# Reading the interface of a minibinder against a DUF3303 protein

The starting design was a 67-residue helical minibinder, set against a DUF3303 domain-containing protein from Methanosarcinales. All structures and binding effects described here came from computation, not measurement.

Target sequence: MLYLLEVTYPPENRDEIMKRRMDWEFPEGVAVHERLLVIGQHKMVVIADVPDVKALIEMTGPYTDLAVINFSPVARWEDVKEDVKKEIGV

Starting binder: SSDELAEEQAELITDYALRMFKNGTFTVNNVRTLLDAYEEDTGEDSSDVLRSVRRAFAEYEAEVAAQ

This is the structural model for those sequences.
Amino acid sequence: MLYLLEVTYPPENRDEIMKRRMDWEFPEGVAVHERLLVIGQHKMVVIADVPDVKALIEMTGPYTDLAVINFSPVARWEDVKEDVKKEIGV
Amino acid sequence: SSDELAEEQAELITDYALRMFKNGTFTVNNVRTLLDAYEEDTGEDSSDVLRSVRRAFAEYEAEVAAQ
Repeated sequence: MLYLLEVTYPPENRDEIMKRRMDWEFPEGVAVHERLLVIGQHKMVVIADVPDVKALIEMTGPYTDLAVINFSPVARWEDVKEDVKKEIGV
Repeated sequence: SSDELAEEQAELITDYALRMFKNGTFTVNNVRTLLDAYEEDTGEDSSDVLRSVRRAFAEYEAEVAAQ
């Protein structure tokens, strides 16, 4: 399933998070589409297909003591557009 | 086996949720997302897993209060 992962951290944790990020690898079975740093914020974003609960937990990486991590199931607009048209009657 | 998968994922969710709770980074949305993924992976209802998470939180709070 496609997920949006957001890692939000206080400024004082940035350098340590970046160090840990350099050496960390995504778990097996995860297809990463985007790995983004939000310019002007203390936030990292990952968009990936994640196969199961174990991989989803492992996606949180080595930052769980330094950051608030949020993951949300998401869909590409083009993949849901026709279903949404049906739901709203257009 | 599907029973082994369900037990393994239940432990992973409980351990993760407790770790975030201890760190002060826990969110209700993340636990709900994990419970939904559990149901997709296993075909099992997640109510027992949610109960396990809540019990782990209560046990931790009691331990802290006793210190």

The binder's first two helices lay against a target helix and the neighboring strand. From helix 1, Gln9 and Ile13 met the target's Val53, Leu12 met Lys54, Tyr16 covered Ile57, Thr60 and Phe71, and Met20 and Asn23 reached Thr64. Thr25, in the connecting loop, rested on the target's Ala67 and Val68. From helix 2, Asn29 and Asn30 hydrogen-bonded to the strand, Thr33 and Leu34 leaned on its Phe71, and Asp41 sat at the start of the target helix.

## 1. Leu12→Gln/Thr33→Met/Leu34→Phe

The binder's Leu12 lay against the target's Lys54, Thr33 against Phe71, and Leu34 among Leu56, Ile57 and Phe71. Together the substitutions were a probable severe impairment relative to the starting design. The mutant could not be placed reliably on the target. Two larger side chains may have crowded Phe71, although the individual effects could not be separated.

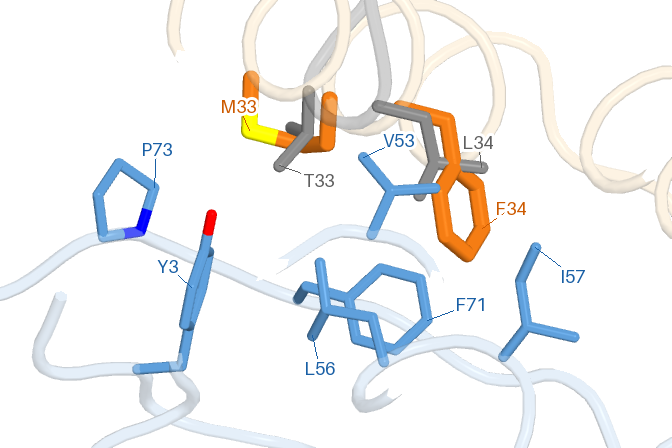
Leu34→Phe and Thr33→Met near the target's Leu56, Ile57 and Phe71, with old side chains gray, new ones orange and target residues blue. Throughout, dashed lines are the polar contacts of just the one model drawn; some don't hold up in repeat predictions, and the text doesn't count them.

## 2. Arg19→Thr

Arg19, on binder helix 1, only grazed the target's Ile57 and Thr64. Threonine likely made the binder neither tighter nor looser, and the starting design stayed. The shorter side chain still brushed Thr64, suggesting that arginine's length and charge contributed little.

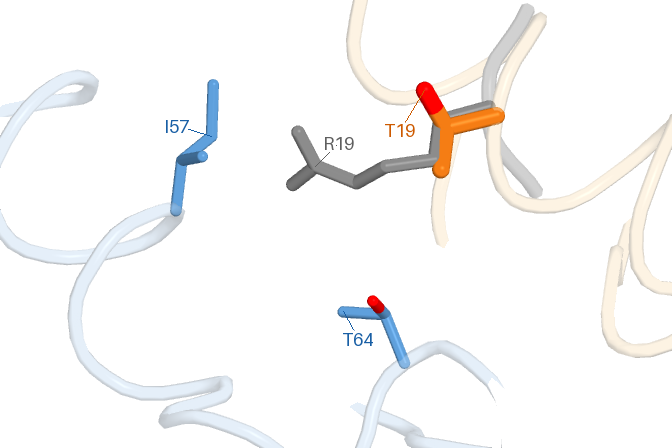
Arg19→Thr beside the target's Ile57 and Thr64.

## 3. Asp41→Ser

The binder's Asp41 sat against the target's Asp52 and hydrogen-bonded to the backbone of Val53. Serine yielded a binder predicted to grip less firmly. It lost both interactions and merely skimmed Val53. The first turn of a helix exposes backbone NH groups that suit a carboxylate, and serine was probably too short to take over.

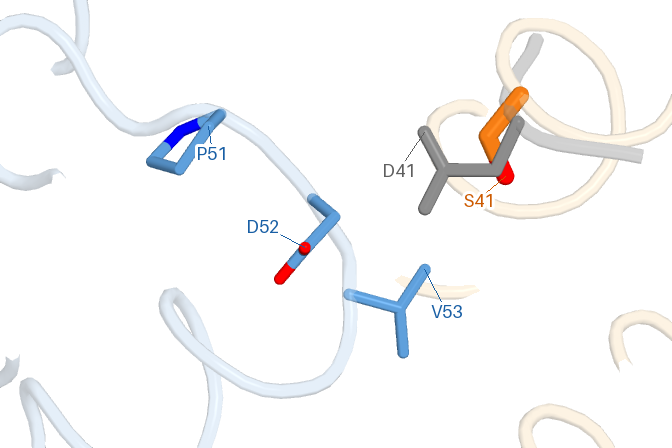
Asp41→Ser near the target's Pro51, Asp52 and Val53.

## 4. Leu34→Asn

Leu34, on binder helix 2, nestled among the target's Leu56, Ile57 and Phe71. With asparagine there, the mutant was expected to fall far short of the starting design. No dependable binding position emerged. Asparagine is close to leucine in shape, so the likely problem was burying a polar amide among hydrophobic side chains.

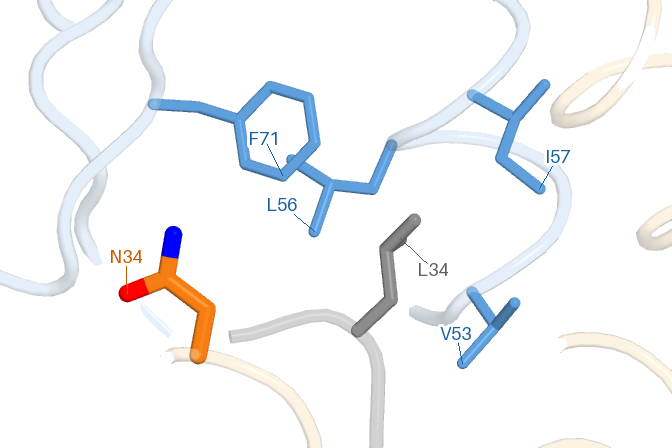
Leu34→Asn, laid onto the earlier design's pose, with the target's Val53, Leu56, Ile57 and Phe71.

## 5. Ile13→Leu

Ile13, on binder helix 1, rested on the target's Val53. The leucine mutant was modelled as a worse binder than the starting design. Leu13 only brushed Ile57, while the binder's Gln9 lost Val53 and Leu34 lost Ile57. Tyr16 traded its packing against Thr60 for a hydrogen bond, and both it and Asn23 settled against Thr64. Moving the branch point apparently disturbed the fit along the target helix.

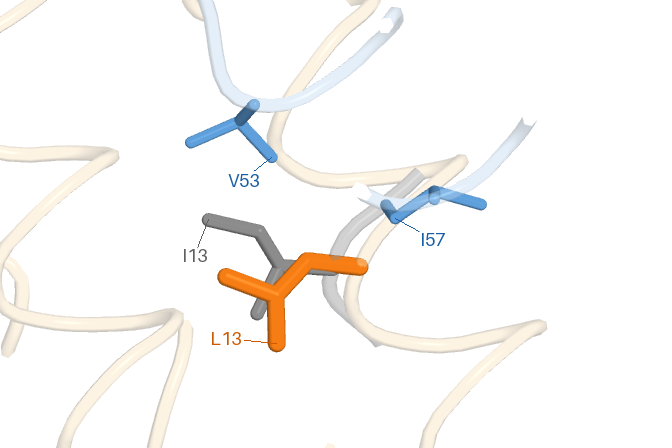
Ile13→Leu with the target's Val53 and Ile57.

## 6. Arg19→Glu

This substitution reversed the charge of the binder's Arg19, which lightly touched the target's Ile57 and Thr64. It was a probable wash and was not kept. Glu19 formed a hydrogen bond to Thr64, but at this peripheral site water may have been an equally good partner.

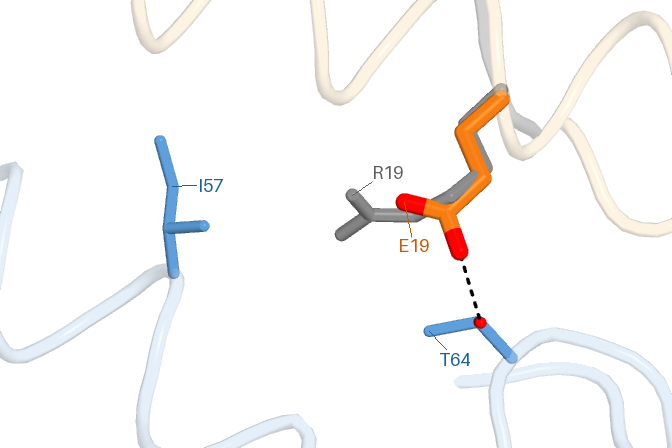
Arg19→Glu beside the target's Ile57 and Thr64.

## 7. Thr27→Val

Thr27, in the binder's loop, skimmed Val68 and Asn70 on the target strand. Valine likely made the binder tighter, and this mutant became the best design so far. Val27 still made only light contact, now including Ile69. Swapping a hydroxyl for a methyl may have suited the surface near Val68, but the small change in contacts did not fully explain the gain.

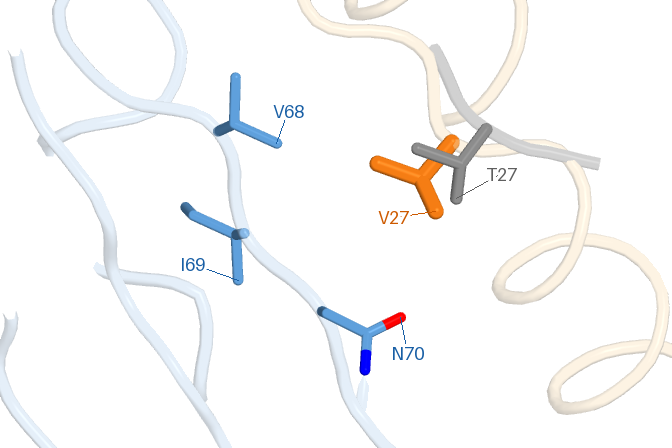
Thr27→Val alongside the target's Val68, Ile69 and Asn70.

## 8. Asp41→Gln

In the Val27 design, Asp41 still lay against the target's Asp52 and bonded to the Val53 backbone. Glutamine yielded a binder predicted to grip far less firmly. Gln41 kept both interactions, so the contacts did not account for the drop. Like serine, though, it lacked the negative charge that might favor the start of a helix.

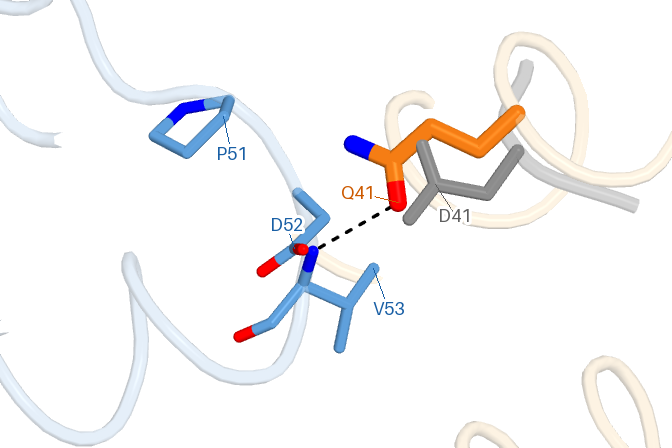
Asp41→Gln near the target's Pro51, Asp52 and Val53.

## 9. Leu12→Ile/Arg19→Glu/Val27→Pro

The binder's Leu12 contacted the target's Lys54, Arg19 now hydrogen-bonded to Thr64, and Val27 brushed Val68 through Asn70. This mutant was expected to fall well short of the best design so far. Ile12 added contact with Ile57, Glu19 kept the bond and Pro27 pressed on Val68, but Leu34 lost the target's Leu56. Since Glu19 alone had been neutral earlier, suspicion fell on proline constraining the loop or β-branched isoleucine straining the helix.

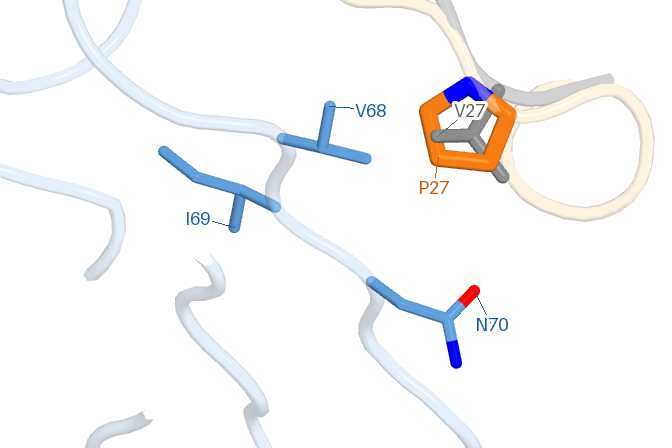
Val27→Pro alongside the target's Val68, Ile69 and Asn70.

## 10. Tyr16→His/Arg19→His/Met20→Ala

On binder helix 1, Tyr16 covered the target's Ile57, Thr60 and Phe71, Arg19 bonded to Thr64, and Met20 leaned on Thr64. The mutant was modelled as a worse binder than the best design so far. His16 kept Ile57 and bonded to Thr60 but no longer reached Phe71. His19 lay against Thr64 without the bond, and Ala20 hardly reached it. Reduced hydrophobic coverage was a plausible cause, though no single substitution could be blamed.

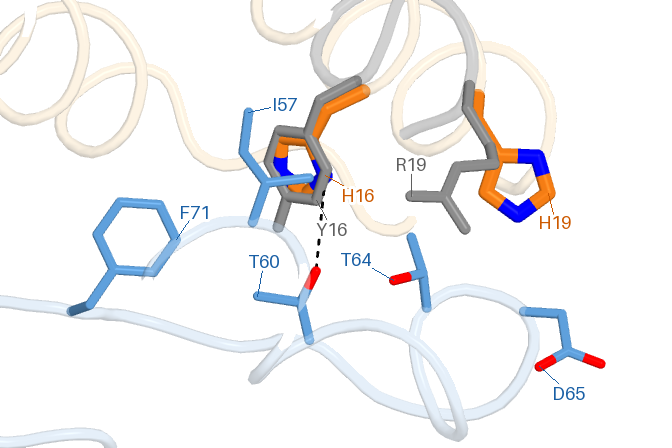
Tyr16→His and Arg19→His near the target's Ile57, Thr60, Thr64 and Phe71.

## 11. Glu11→Arg

Glu11, on binder helix 1, had no persistent contact with the target. Arginine was a probable wash, and the Val27 design stayed. Arg11 also remained clear of the target, which presumably explained why reversing the charge mattered so little.

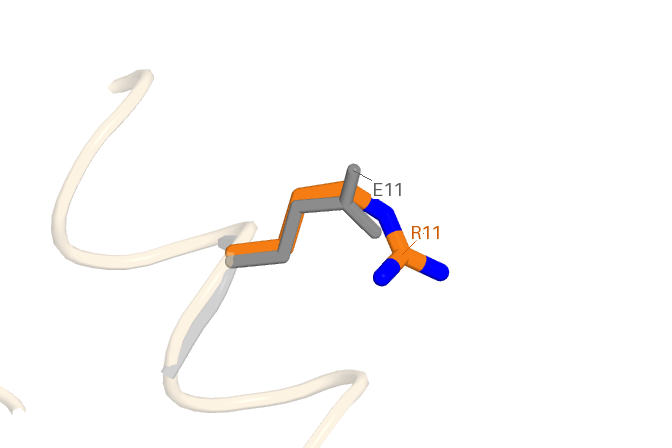
Glu11→Arg, with no target residue close enough to draw.

## 12. Glu61→Asp

Glu61 sat on binder helix 3, outside the interface. Aspartate likely left the binder neither tighter nor looser, and it was not adopted. It kept the negative charge and found no lasting partner on the target.

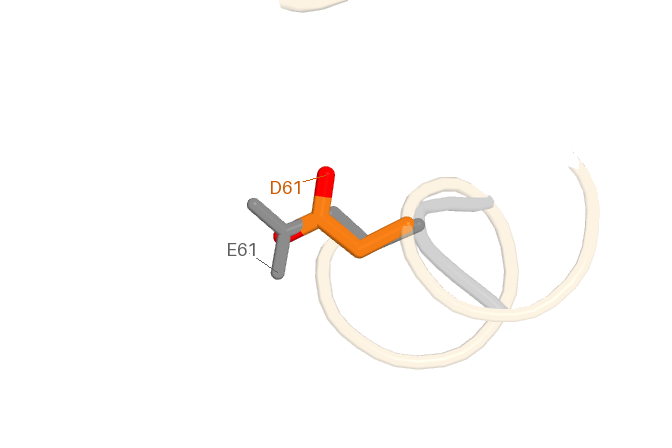
Glu61→Asp, with no target residue near enough to show.

## 13. Arg19→Gln

The binder's Arg19 hydrogen-bonded to the target's Thr64. Glutamine yielded a binder predicted to grip just as firmly as the best design so far, and arginine stayed. Gln19 made the same bond. With threonine and glutamate also tolerated, neither charge nor that bond appeared to matter much.

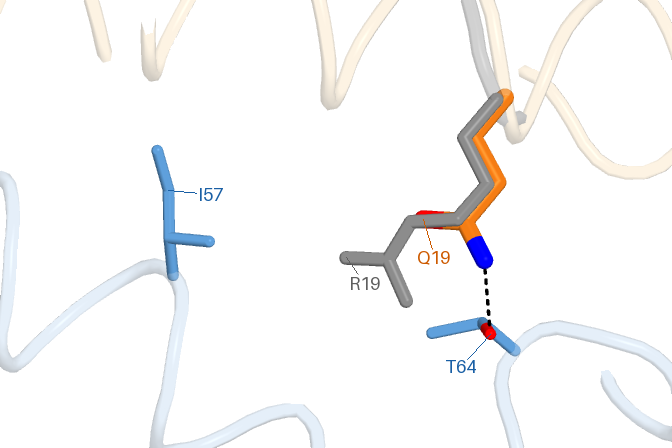
Arg19→Gln beside the target's Ile57 and Thr64.

## 14. Asn23→His/Asn30→Ser/Ser47→Ala

By this stage the binder's Asn23 rested on the target's Asp65. Asn30 bonded to the backbone of Ile69 and Phe71 and lay against Phe71, while Ser47, on helix 3, was off the interface. The mutant was expected to surpass the Val27 design in binding, and all three substitutions joined Val27 in the new best design so far.

His23 spanned Thr64 and Asp65, Ser30 preserved the asparagine's interactions, and Ala47 stayed away from the target. The binder's Tyr16 gained a bond to Thr60 and contact with Thr64, and Val27 settled onto Val68, although Met20 lost Thr64. A smaller residue at 30 may have let the strand sit closer, but the credit belonged to the set.

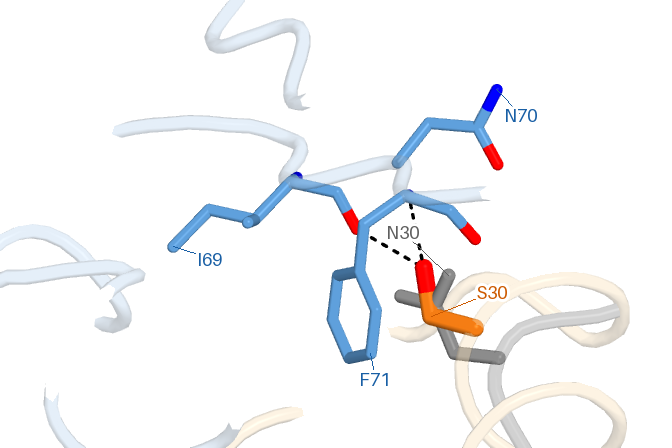
Asn30→Ser against the target's Ile69, Asn70 and Phe71.

## 15. Gln9→Gly/Leu34→Ile/Ala37→Ile

The binder's Gln9 touched the target's Val53, Leu34 lay among Leu56, Ile57 and Phe71, and Ala37 grazed Tyr3, Val53 and Leu56. The mutant was modelled as a far worse binder than the best design so far. Its position on the target was left uncertain. Glycine could have loosened helix 1, or either isoleucine could have fitted poorly against the hydrophobic patch.

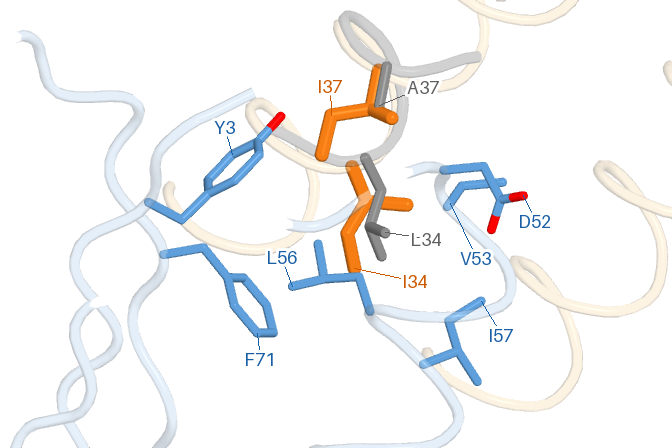
Leu34→Ile and Ala37→Ile near the target's Tyr3, Val53, Leu56, Ile57 and Phe71.

## 16. Leu12→Gln

Leu12, on binder helix 1, lay along the target's Lys54. Glutamine, this time on its own, was a probable impairment. Gln12 only skimmed Val53, Lys54 and Ile57, though the binder's Met20 regained Thr64. Leucine presumably made better use of the hydrocarbon stem of the lysine than a polar amide could.

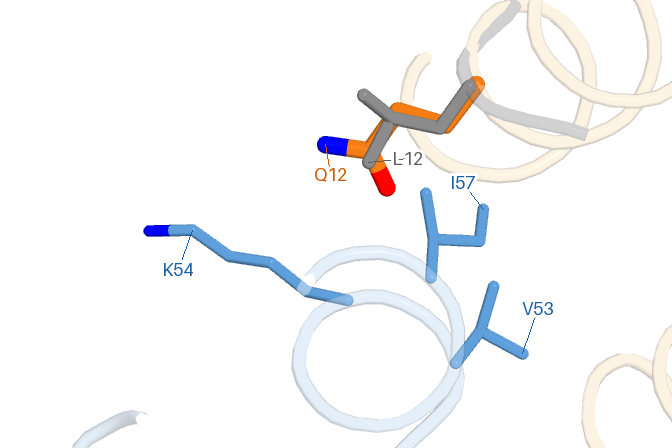
Leu12→Gln near the target's Val53, Lys54 and Ile57.

## 17. Ser30→Ala/Ala37→Leu/Asp41→Gln

The binder's Ser30 bonded to the backbone of the target's Ile69 and Phe71. Ala37 lightly touched Tyr3, Val53 and Leu56, and Asp41 met Asp52 and bonded to the Val53 backbone. The substitutions likely made the binder looser than the best design so far.

Ala30 kept contact with Phe71 but lost the bonds. Leu37 lay against Asp52 and Val53, Gln41 bonded to the Pro51 backbone instead, and the binder's Thr33 lost Pro73. The missing serine hydroxyl was a plausible cost, but Gln41 alone had already lowered predicted binding in an earlier design.

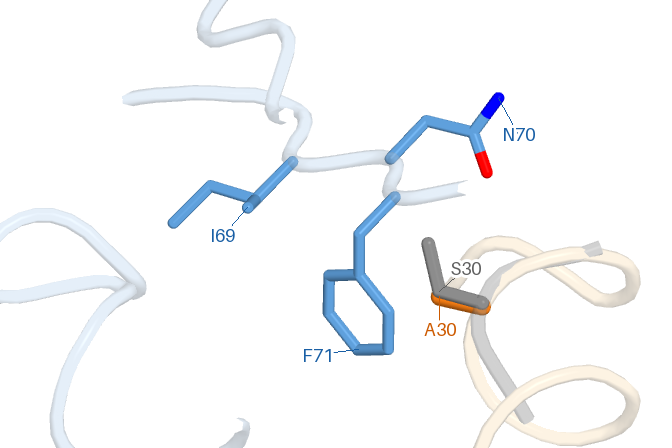
Ser30→Ala against the target's Ile69, Asn70 and Phe71.

## 18. Thr25→Ser/Asn29→Thr/Ser30→Ile

The binder's Thr25 bonded to the target's Thr64 backbone and rested on Ala67. Asn29 bonded to Asn70, Ser72 and the Phe71 backbone, and Ser30 to the backbone of Ile69 and Phe71. This mutant was predicted to grip far less firmly than the best design so far.

Ser25 switched to the backbone of Ala67 and Ile69, Thr29 kept only the Asn70 bond, and Ile30 lay along the strand without bonding. The binder's Val27 lost Val68 and Asn70, and Thr64 exchanged Tyr16 for Met20. Together, the changes probably left the strand's polar groups poorly satisfied.

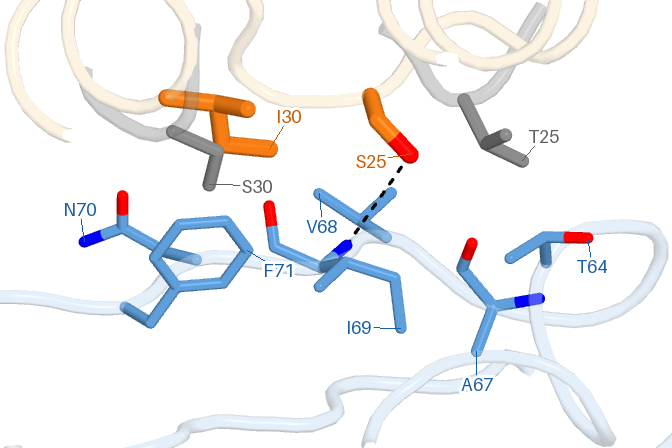
Ser30→Ile and Thr25→Ser near the target's Thr64, Ala67, Ile69, Asn70 and Phe71.

## What this target wants from a binder

The best design overall was mutant 14, carrying Asn23→His/Thr27→Val/Asn30→Ser/Ser47→Ala. It was predicted to bind far better than the starting design, with a confidently modelled interface.

Final binder: SSDELAEEQAELITDYALRMFKHGTFVVNSVRTLLDAYEEDTGEDSADVLRSVRRAFAEYEAEVAAQ

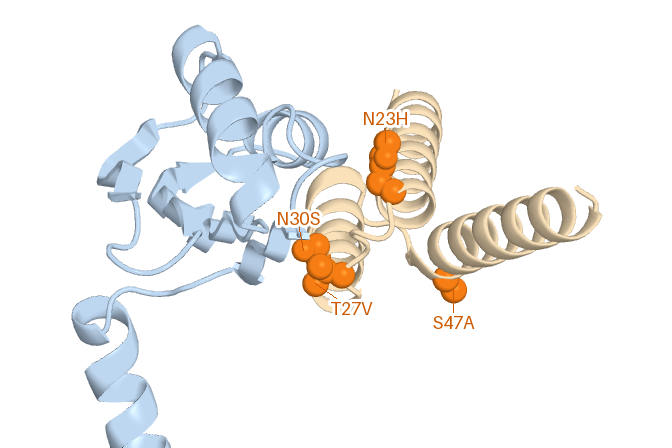
The final complex, with the target pale blue, the binder pale orange and side chains that differ from the start as orange spheres.

The predictions favored closely fitted hydrophobic side chains along the target helix and Phe71: the binder's Leu12 on Lys54, Ile13 on Val53, and Leu34 among Leu56, Ile57 and Phe71. Polar replacements at 12 and 34 were disfavored, as was even leucine at 13. Tyr16 bridged the helix and strand, though it was only changed in combination. At the start of the target helix, aspartate at binder position 41 was preferred to serine or glutamine.

Along the target strand, the favored arrangement was valine at binder position 27 beside compact hydrogen-bonding residues, namely Thr25, Asn29, Ser30 and Thr33, with His23 over the target's Thr64 and Asp65. Binder positions 11, 19 and 61 tolerated the single substitutions tried. On the less direct evidence of combined mutants, the predictions argued against added bulk at 33, 34 or 37, proline at 27, and a side chain at 30 that cannot bond to the target's backbone.